# Substitutions in a helical minibinder against a bacterial cupin

The starting design is a 92-residue minibinder that meets its target, a bacterial cupin type-2 domain-containing protein, with three helices and a loop. Every structure and binding outcome here is a computational prediction, and none comes from an assay.

Target sequence: MKRTALKKLTWHNRFTYVKNVVCEADDLGQKGSRFQIVRFKPGKAIATHYHKKAYEIFYIHSGTGRLVMKGRSYRLQRDDIILCEPGDHHGFHNTGKTDLIVLIFKTNEIPNKDIYW

Starting design: NRLLYLLFGVSPLLKSRKDIIKALKKNIKKVLKDSQKEIIELRKRGKKASADSVFSEIMQRVKLIKDKKIRKAIKKFVKKQEKKMIKALKKQ

Predicted starting complex, target first:
């Protein structure tokens, strides 16, 4: 059993956001899988990007903001669930006043060169 | 510059090449410090970890810097940081 909590996580900087990789492929028993949590402070954003192979599920845990996906901008709120498929350009922007916290489950990720800007 | 903000978190209000380079170096160091801690923690748990992926991701972002003088200076800086981190991780 692996058990932790959001408040116990350490956070690693990724320029415009912080993240924790909670579970890796060997934790999940499936190659190319990962569960991670990302946090954007108010006003922070990431450039749009896409993956050639990976699928991602985004769950909006808390906060508000916008998701730019496939050239359109969508308002985000708590409990929103988004499937991001290979080739879907996407980027987050915290337009709110509190942290935007997103739970991310990845599948089918290949090592190296699966992020395109 | 919106792209430098989106890729590196550097203020779009910075105008001088010198100030932009300084901010890029600062933000890259911050990411690398956290990545080194993460690698050390993974190795304590018996997992294989290296710096290769974080430096590959940083270089992908550096290649997108439009200003050639800034891009060249940051490439040199990142290569220097890679050598320092590999050496530091061997002493662990």
């Amino acid at each position: 059993m692996k058990r932790t909590a959001l408040k116990k996580l350490t956070w690693h900087n990724r320029f415009t956001y912080v993240k924790n990789v909670v579970c890796e492929a060997d934790d999940l028993g499936q190659k190319g899988s990962r569960f991670q949590i990302v946090r954007f402070k108010p006003g922070k954003a990431i450039a749009t990007h896409y993956h050639k192979k990976a699928y991602e599920i985004f769950y909006i845990h808390s906060g508000t903001g916008r998701l730019v996906m496939k050239g359109r901008s969508y308002r985000l709120q708590r409990d929103d669930i988004i499937l991001c498929e290979p080739g879907d350009h996407h980027g987050f922007h915290n337009t709110g006043k509190t942290d935007l916290i997103v739970l991310i489950f990845k599948t089918n990720e290949i090592p190296n060169k699966d992020i395109y800007w | 510059n919106r792209l430098l903000y989106l890729l590196f978190g550097v203020s779009p209000l910075l105008k001088s090449r010198k100030d932009i380079i300084k901010a890029l170096k600062k933000n890259i160091k911050k990411v690398l410090k956290d990545s080194q801690k993460e690698i050390i923690e993974l190795r304590k748990r018996g997992k294989k970890a290296s710096a290769d992926s974080v430096f590959s991701e940083i270089m992908q972002r550096v290649k997108l810097i439009k200003d050639k003088k800034i891009r060249k200076a940051i490439k040199k800086f990142v290569k220097k940081q890679e050598k320092k981190m590999i050496k530091a991780l061997k002493k662990q």

The binder sits mostly against target loops. In helix 1, Y5 and L6 hydrogen-bond to the backbone of target G43 and A47, respectively. L6 also rests on target A45 and A47, and L7 on target A47 and W117. Binder F8, N27, I28, V31, I58 and R61 gather around target F15.

Along helix 2, binder D34 hydrogen-bonds to target N13, and binder E38 forms a salt bridge with target R14. The loop that follows pairs binder K47 with target D26 and D27. In helix 3, binder E57 lies against target I115, while R61 and L64 cover target W117.

Each mutant is built on the baseline, meaning the best design so far, and compared with it.

## L6Q and L7W

With L6Q and L7W, the mutant is likely a poorer binder than the baseline, which stays unchanged. Binder Q6 still touches target A47 but loses the backbone hydrogen bond to it and the contact with target A45. Binder W7 keeps target A47 and W117 and also reaches I46 and H49. The large indole may displace helix 1 as it makes these contacts, though either substitution could be responsible.

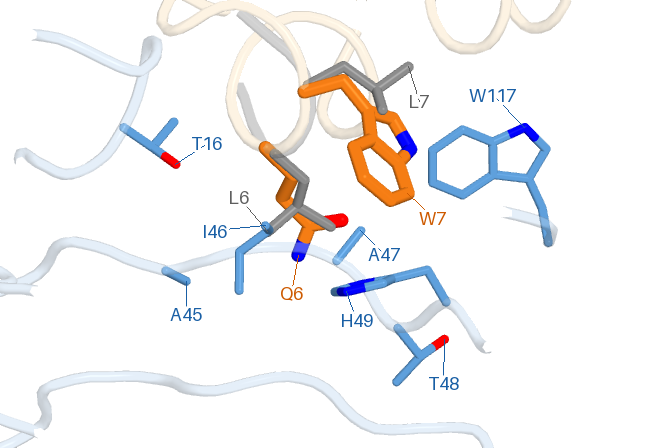
Binder L6Q and L7W near target A45, I46, A47, H49 and W117, with old side chains in gray, new ones in orange and target residues in blue. These views use one predicted model apiece and draw its polar contacts as dashes; the description keeps to bonds found in a majority of the models.

## L42V and I58V

Against the baseline, L42V with I58V is computed to be about equivalent, and neither is kept. Position 42 in helix 2 only grazes target E24, whether leucine or valine. In helix 3, V58 still lies against target F15, so this hydrophobic contact seems able to spare a methyl group.

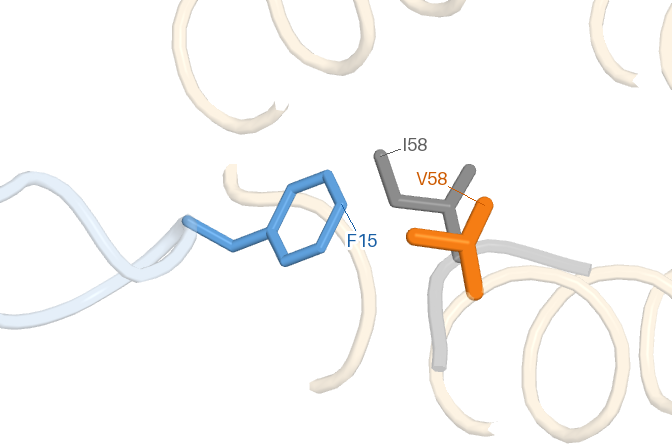
Binder I58V beside target F15.

## D34V and E38H

For D34V and E38H, predicted binding gets worse, and the baseline stands. Both helix 2 positions still touch target H12, but valine cannot make the hydrogen bonds from D34 to target N13, and histidine drops the salt bridge to target R14. Binder K30 also loses contact with target N13. Removing both carboxylates probably leaves this polar loop short of partners.

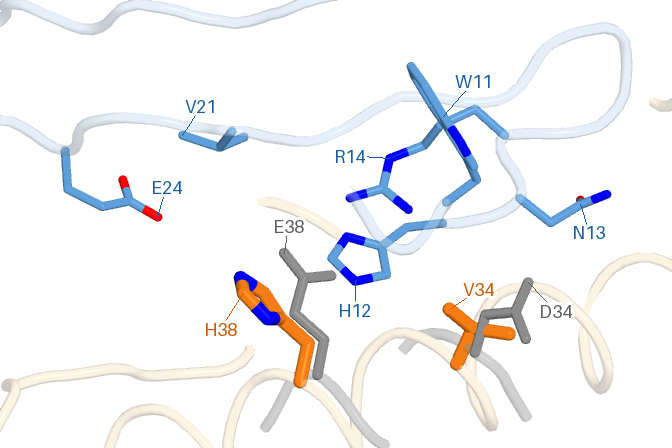
Binder D34V and E38H near target H12, N13 and R14.

## L6A, E57L and I58W

The mutant carrying L6A, E57L and I58W probably binds far more loosely than the baseline and is set aside. It has no reliably modelled placement on the target, so its contacts cannot be read. Alanine removes most of the side chain that met target A45 and A47, leucine removes a charge beside target I115, and tryptophan adds bulk where I58 met target F15. Crowding at F15 is one plausible cause.

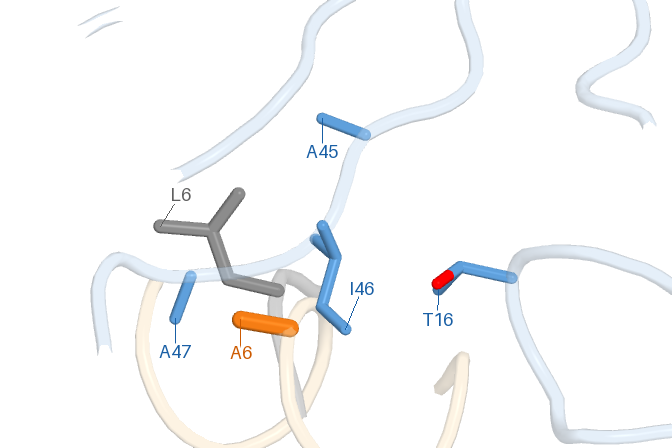
The site of binder L6A, with target T16, A45, I46 and A47.

## I58R and R61D

After I58R and R61D, expected affinity is lower, so the baseline stays. Binder R58 still touches target F15, but brings a charge into a largely hydrophobic cluster. Binder D61 gains a salt bridge to target K113 while giving up both F15 and W117. Arginine's long chain and flat guanidinium suit aromatic rings, and the new ion pair apparently does not make up for the combined changes.

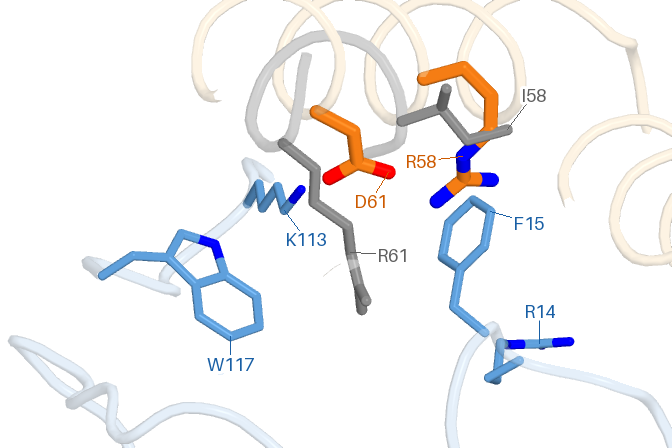
Binder I58R and R61D among target R14, F15, K113 and W117.

## N27A and I40Q

N27A and I40Q leave the binder likely on par with the baseline and are not carried forward. Alanine at binder position 27 still reaches target F15, suggesting that the asparagine amide adds little. Position 40, also in helix 2, has no lasting contact with the target in either form.

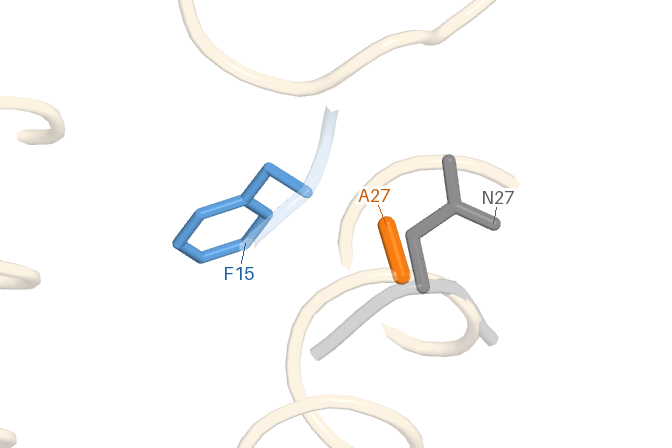
Binder N27A beside target F15.

## L6M and V31L

L6M with V31L comes out about level with the baseline in the prediction, and the baseline is retained. Binder M6 keeps the backbone hydrogen bond to target A47 and trades contact with target A45 for I46. Binder L31 meets target N13, R14 and F15 just as valine does, although binder K30 slips off N13. Both substitutions preserve aliphatic character, which may be why they are tolerated.

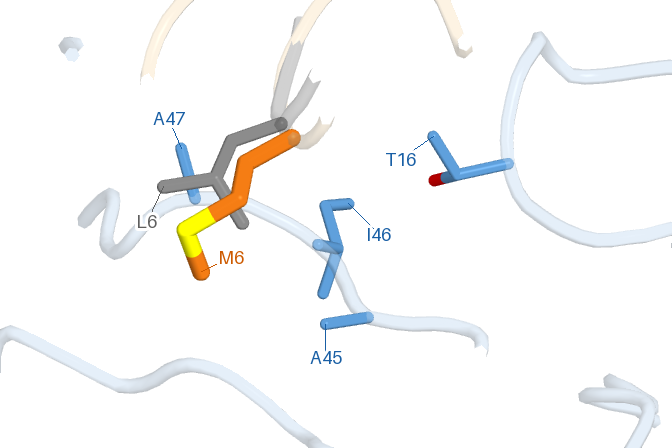
Binder L6M near target T16, A45, I46 and A47.

## L6F and F8L

With L6F and F8L, modelled binding weakens, and both are dropped. The contacts do not explain this: binder F6 keeps target A45, A47 and the backbone hydrogen bond, and binder L8 still touches target F15. Losing the ring-to-ring pairing of F8 with F15 could matter, as could a rigid ring at position 6.

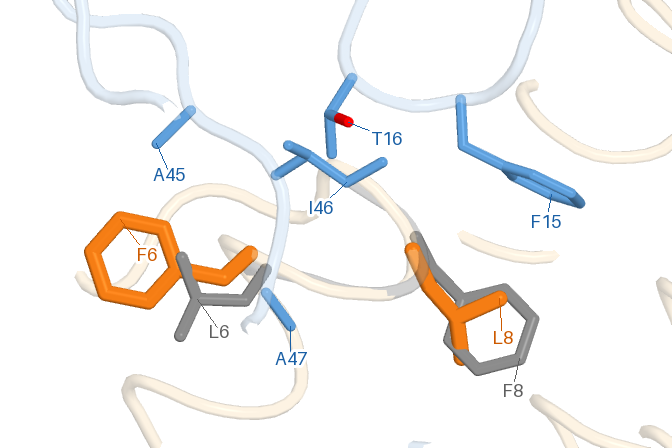
Binder L6F and F8L near target F15, A45, I46 and A47.

## N27S, K30E and Q60K

N27S, K30E and Q60K together are probably indistinguishable from the baseline, which stays. In helix 2, S27 and E30 draw back to marginal contact with target F15 and N13, respectively. In helix 3, where Q60 only brushed the target, K60 hydrogen-bonds to the backbone of target K113 and I115 and lies against Y116. Binder E57 also picks up target K113. The gains and losses may cancel, or may all be small.

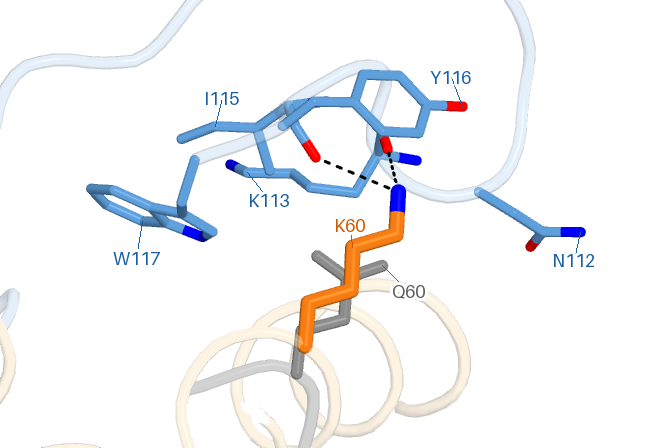
Binder Q60K beside target N112, K113, I115, Y116 and W117.

## L42K and Q60S

After L42K and Q60S, predicted affinity is higher, and this mutant becomes the baseline. Binder K42 turns a glancing contact with target E24 into a salt bridge. Binder S60 replaces the glutamine's faint contacts with a hydrogen bond to target W117. Binder K47 also moves near the like charge of target K2. Each substitution gives a polar partner to a group that was only skimmed, which plausibly explains the gain, but their shares are unknown.

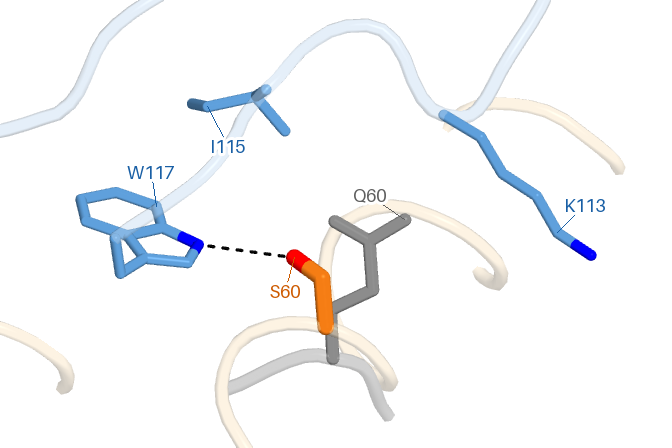
Binder Q60S near target K113, I115 and W117.

## L6Q and S56N

The mutant with L6Q and S56N likely binds about as well as the new baseline and is not adopted. Binder Q6 again loses target A45, but this time keeps the backbone hydrogen bond to A47. In helix 3, N56 settles against target N112 and K113, which serine only brushed. This points toward L7W as the liability in the earlier L6Q mutant, although N56 could be masking a cost.

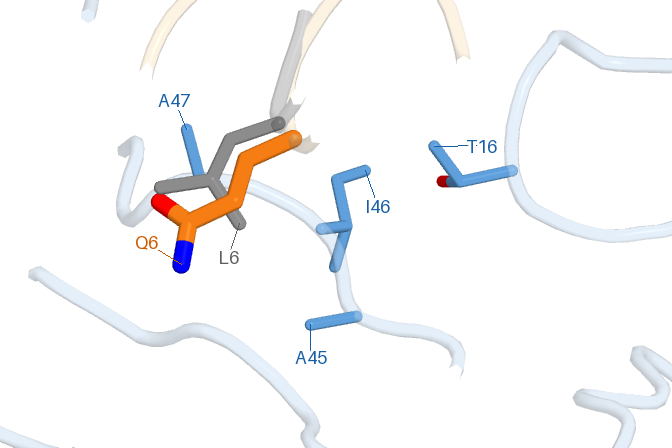
Binder L6Q near target T16, A45, I46 and A47.

## Y5W and R61Y

Compared with the baseline, Y5W with R61Y is predicted to be far worse and is discarded. Binder W5 loses the tyrosine's hydrogen bond to the backbone of target G43 and finds no stable replacement. Binder Y61 still touches target F15 and W117, but has no positive charge to offer their rings. Farther off, binder K47 loses its packing and salt bridge with target D26. A lost anchor in helix 1 and altered chemistry at position 61 may both contribute.

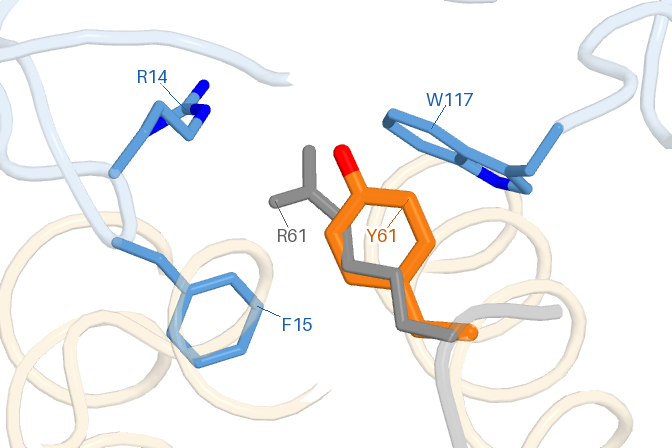
Binder R61Y among target R14, F15 and W117.

## R2N, E38Y and K47N

For R2N, E38Y and K47N, computed binding stays about where it was, as does the baseline. Binder position 2 has no persistent target contact either way. Binder Y38 gives up the salt bridge to target R14, but keeps H12, reaches V21 and hydrogen-bonds to E24. Binder N47 loses the salt bridges to target D26 and D27, along with the nearby repulsion from target K2. Binder D34 also loses its packing against target N13. The tyrosine may compensate, or these salt bridges may be worth little.

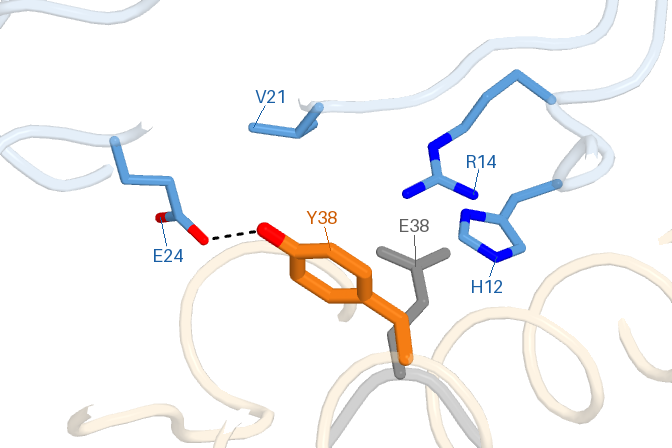
Binder E38Y near target H12, R14, V21 and E24.

## G9A, V31A and E57M

G9A, V31A and E57M probably make a far looser binder, so the baseline holds. Binder A9, in the loop after helix 1, skims target F15 and T16 as glycine did. Binder A31 keeps target F15 but loses R14, while M57 moves from the edge of target I115 onto F15. Elsewhere, binder S56 gains target K113 and binder K47 packs less against target D26.

These modest shifts do not clearly account for so large a drop. Alanine may leave a gap at position 31, or strain a loop that needs glycine's backbone freedom at position 9.

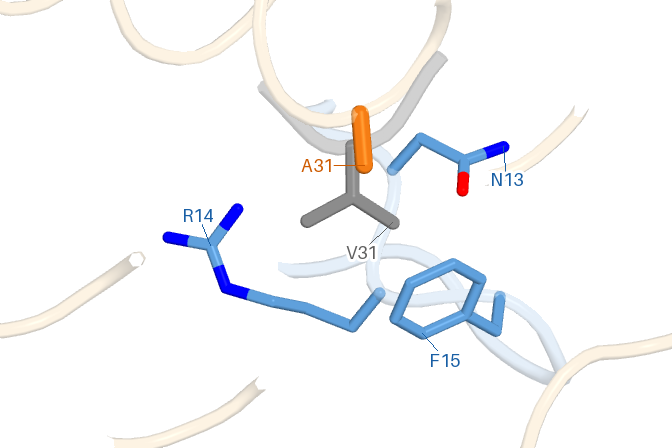
Binder V31A beside target N13, R14 and F15.

## K30D, K42A and A51P

After K30D, K42A and A51P, expected affinity is about the same, and none is kept. Binder D30 only grazes target N13, and binder D34 loses its packing there. Position 51 in helix 3 stays clear of the target. Binder A42 gives up the salt bridge to target E24 with no evident net cost, hinting that Q60S supplied more of the earlier gain, though no mutant tests it alone.

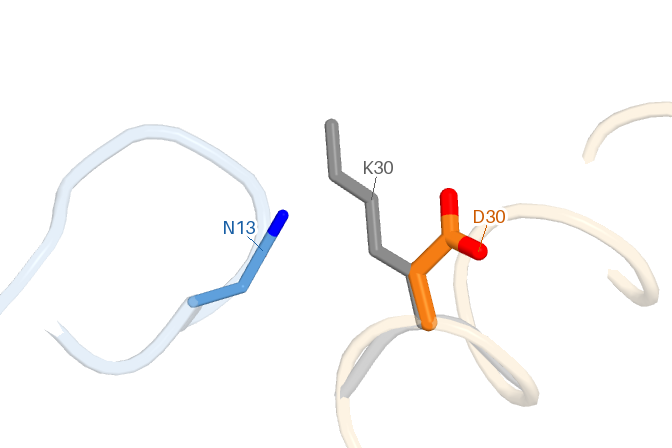
Binder K30D beside target N13.

## K47R, V54H and E57D

With K47R, V54H and E57D, the mutant is likely a better binder and becomes the baseline. Binder R47 rests on target D26 and keeps the salt bridge to D27, while the bridge to D26 and the close approach to target K2 both disappear. In helix 3, H54 comes just within reach of target R14, and D57 skims target I115 and W117. Binder N27 loses contact with target F15. Relief of charge repulsion may help, but the contacts give no clear explanation and the substitutions cannot be separated.

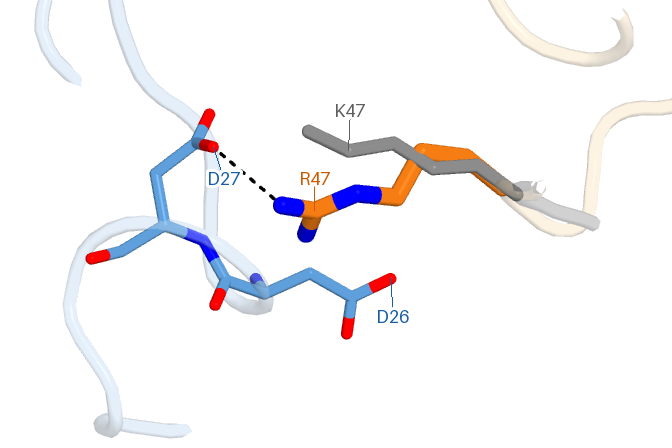
Binder K47R beside target D26 and D27.

## L6I and D52Q

Against this baseline, L6I with D52Q is modelled as worse and is not kept. Here binder L6 spans target A45, I46 and A47, whereas isoleucine reaches only A47. Position 52 in helix 3 remains at the fringe of target N112, and binder D34 gains a hydrogen bond to target N13. Since glutamine at position 6 was tolerated in one mutant with similarly narrow contact, isoleucine's branching next to the backbone may matter more than the lost coverage. The charge removed by D52Q could also play a part.

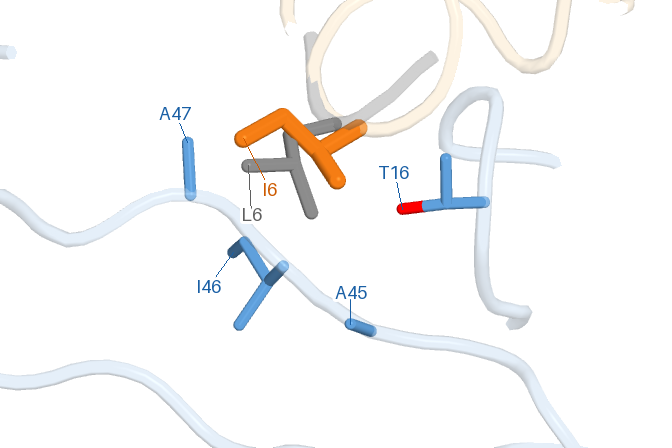
Binder L6I near target T16, A45, I46 and A47.

## What the target wants from a binder

The best design overall carries L42K, K47R, V54H, E57D and Q60S. It is predicted to bind far better than the start, with a confidently modelled interface.

Final design: NRLLYLLFGVSPLLKSRKDIIKALKKNIKKVLKDSQKEIIEKRKRGRKASADSHFSDIMSRVKLIKDKKIRKAIKKFVKKQEKKMIKALKKQ

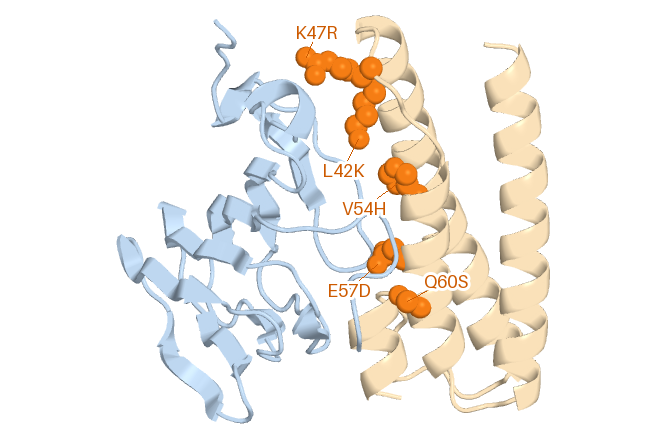
The final complex, with the target in pale blue, the binder in pale orange and side chains that differ from the start as orange spheres.

The predictions favor a close hydrophobic fit around target F15, made by binder F8, I28, V31 and I58, and cover for target W117 from binder L7 and L64, with R61 spanning both rings. Modest aliphatic swaps such as V31L and I58V appear tolerated. Helix 1 does best with Y5 bonded to the backbone of target G43 and with leucine or methionine at position 6 against target A47.

Around this core, the predictions favor keeping D34 bonded to target N13, and glutamate or tyrosine at binder position 38 beside target H12. The improved mutants add a small hydroxyl at position 60 for target W117, arginine at position 47 for target D27 and lysine at position 42 for target E24, though that lysine looks dispensable. H54 and D57 make only light contact. Binder positions 27, 30 and 40 seem permissive.

Since substitutions were always made in groups, the cautions are inferences. The predictions argue against tryptophan at binder positions 5, 7 or 58, replacing R61, removing both the D34 and E38 carboxylates, and combining G9A, V31A and E57M. An added contact or salt bridge does not by itself mean tighter predicted binding.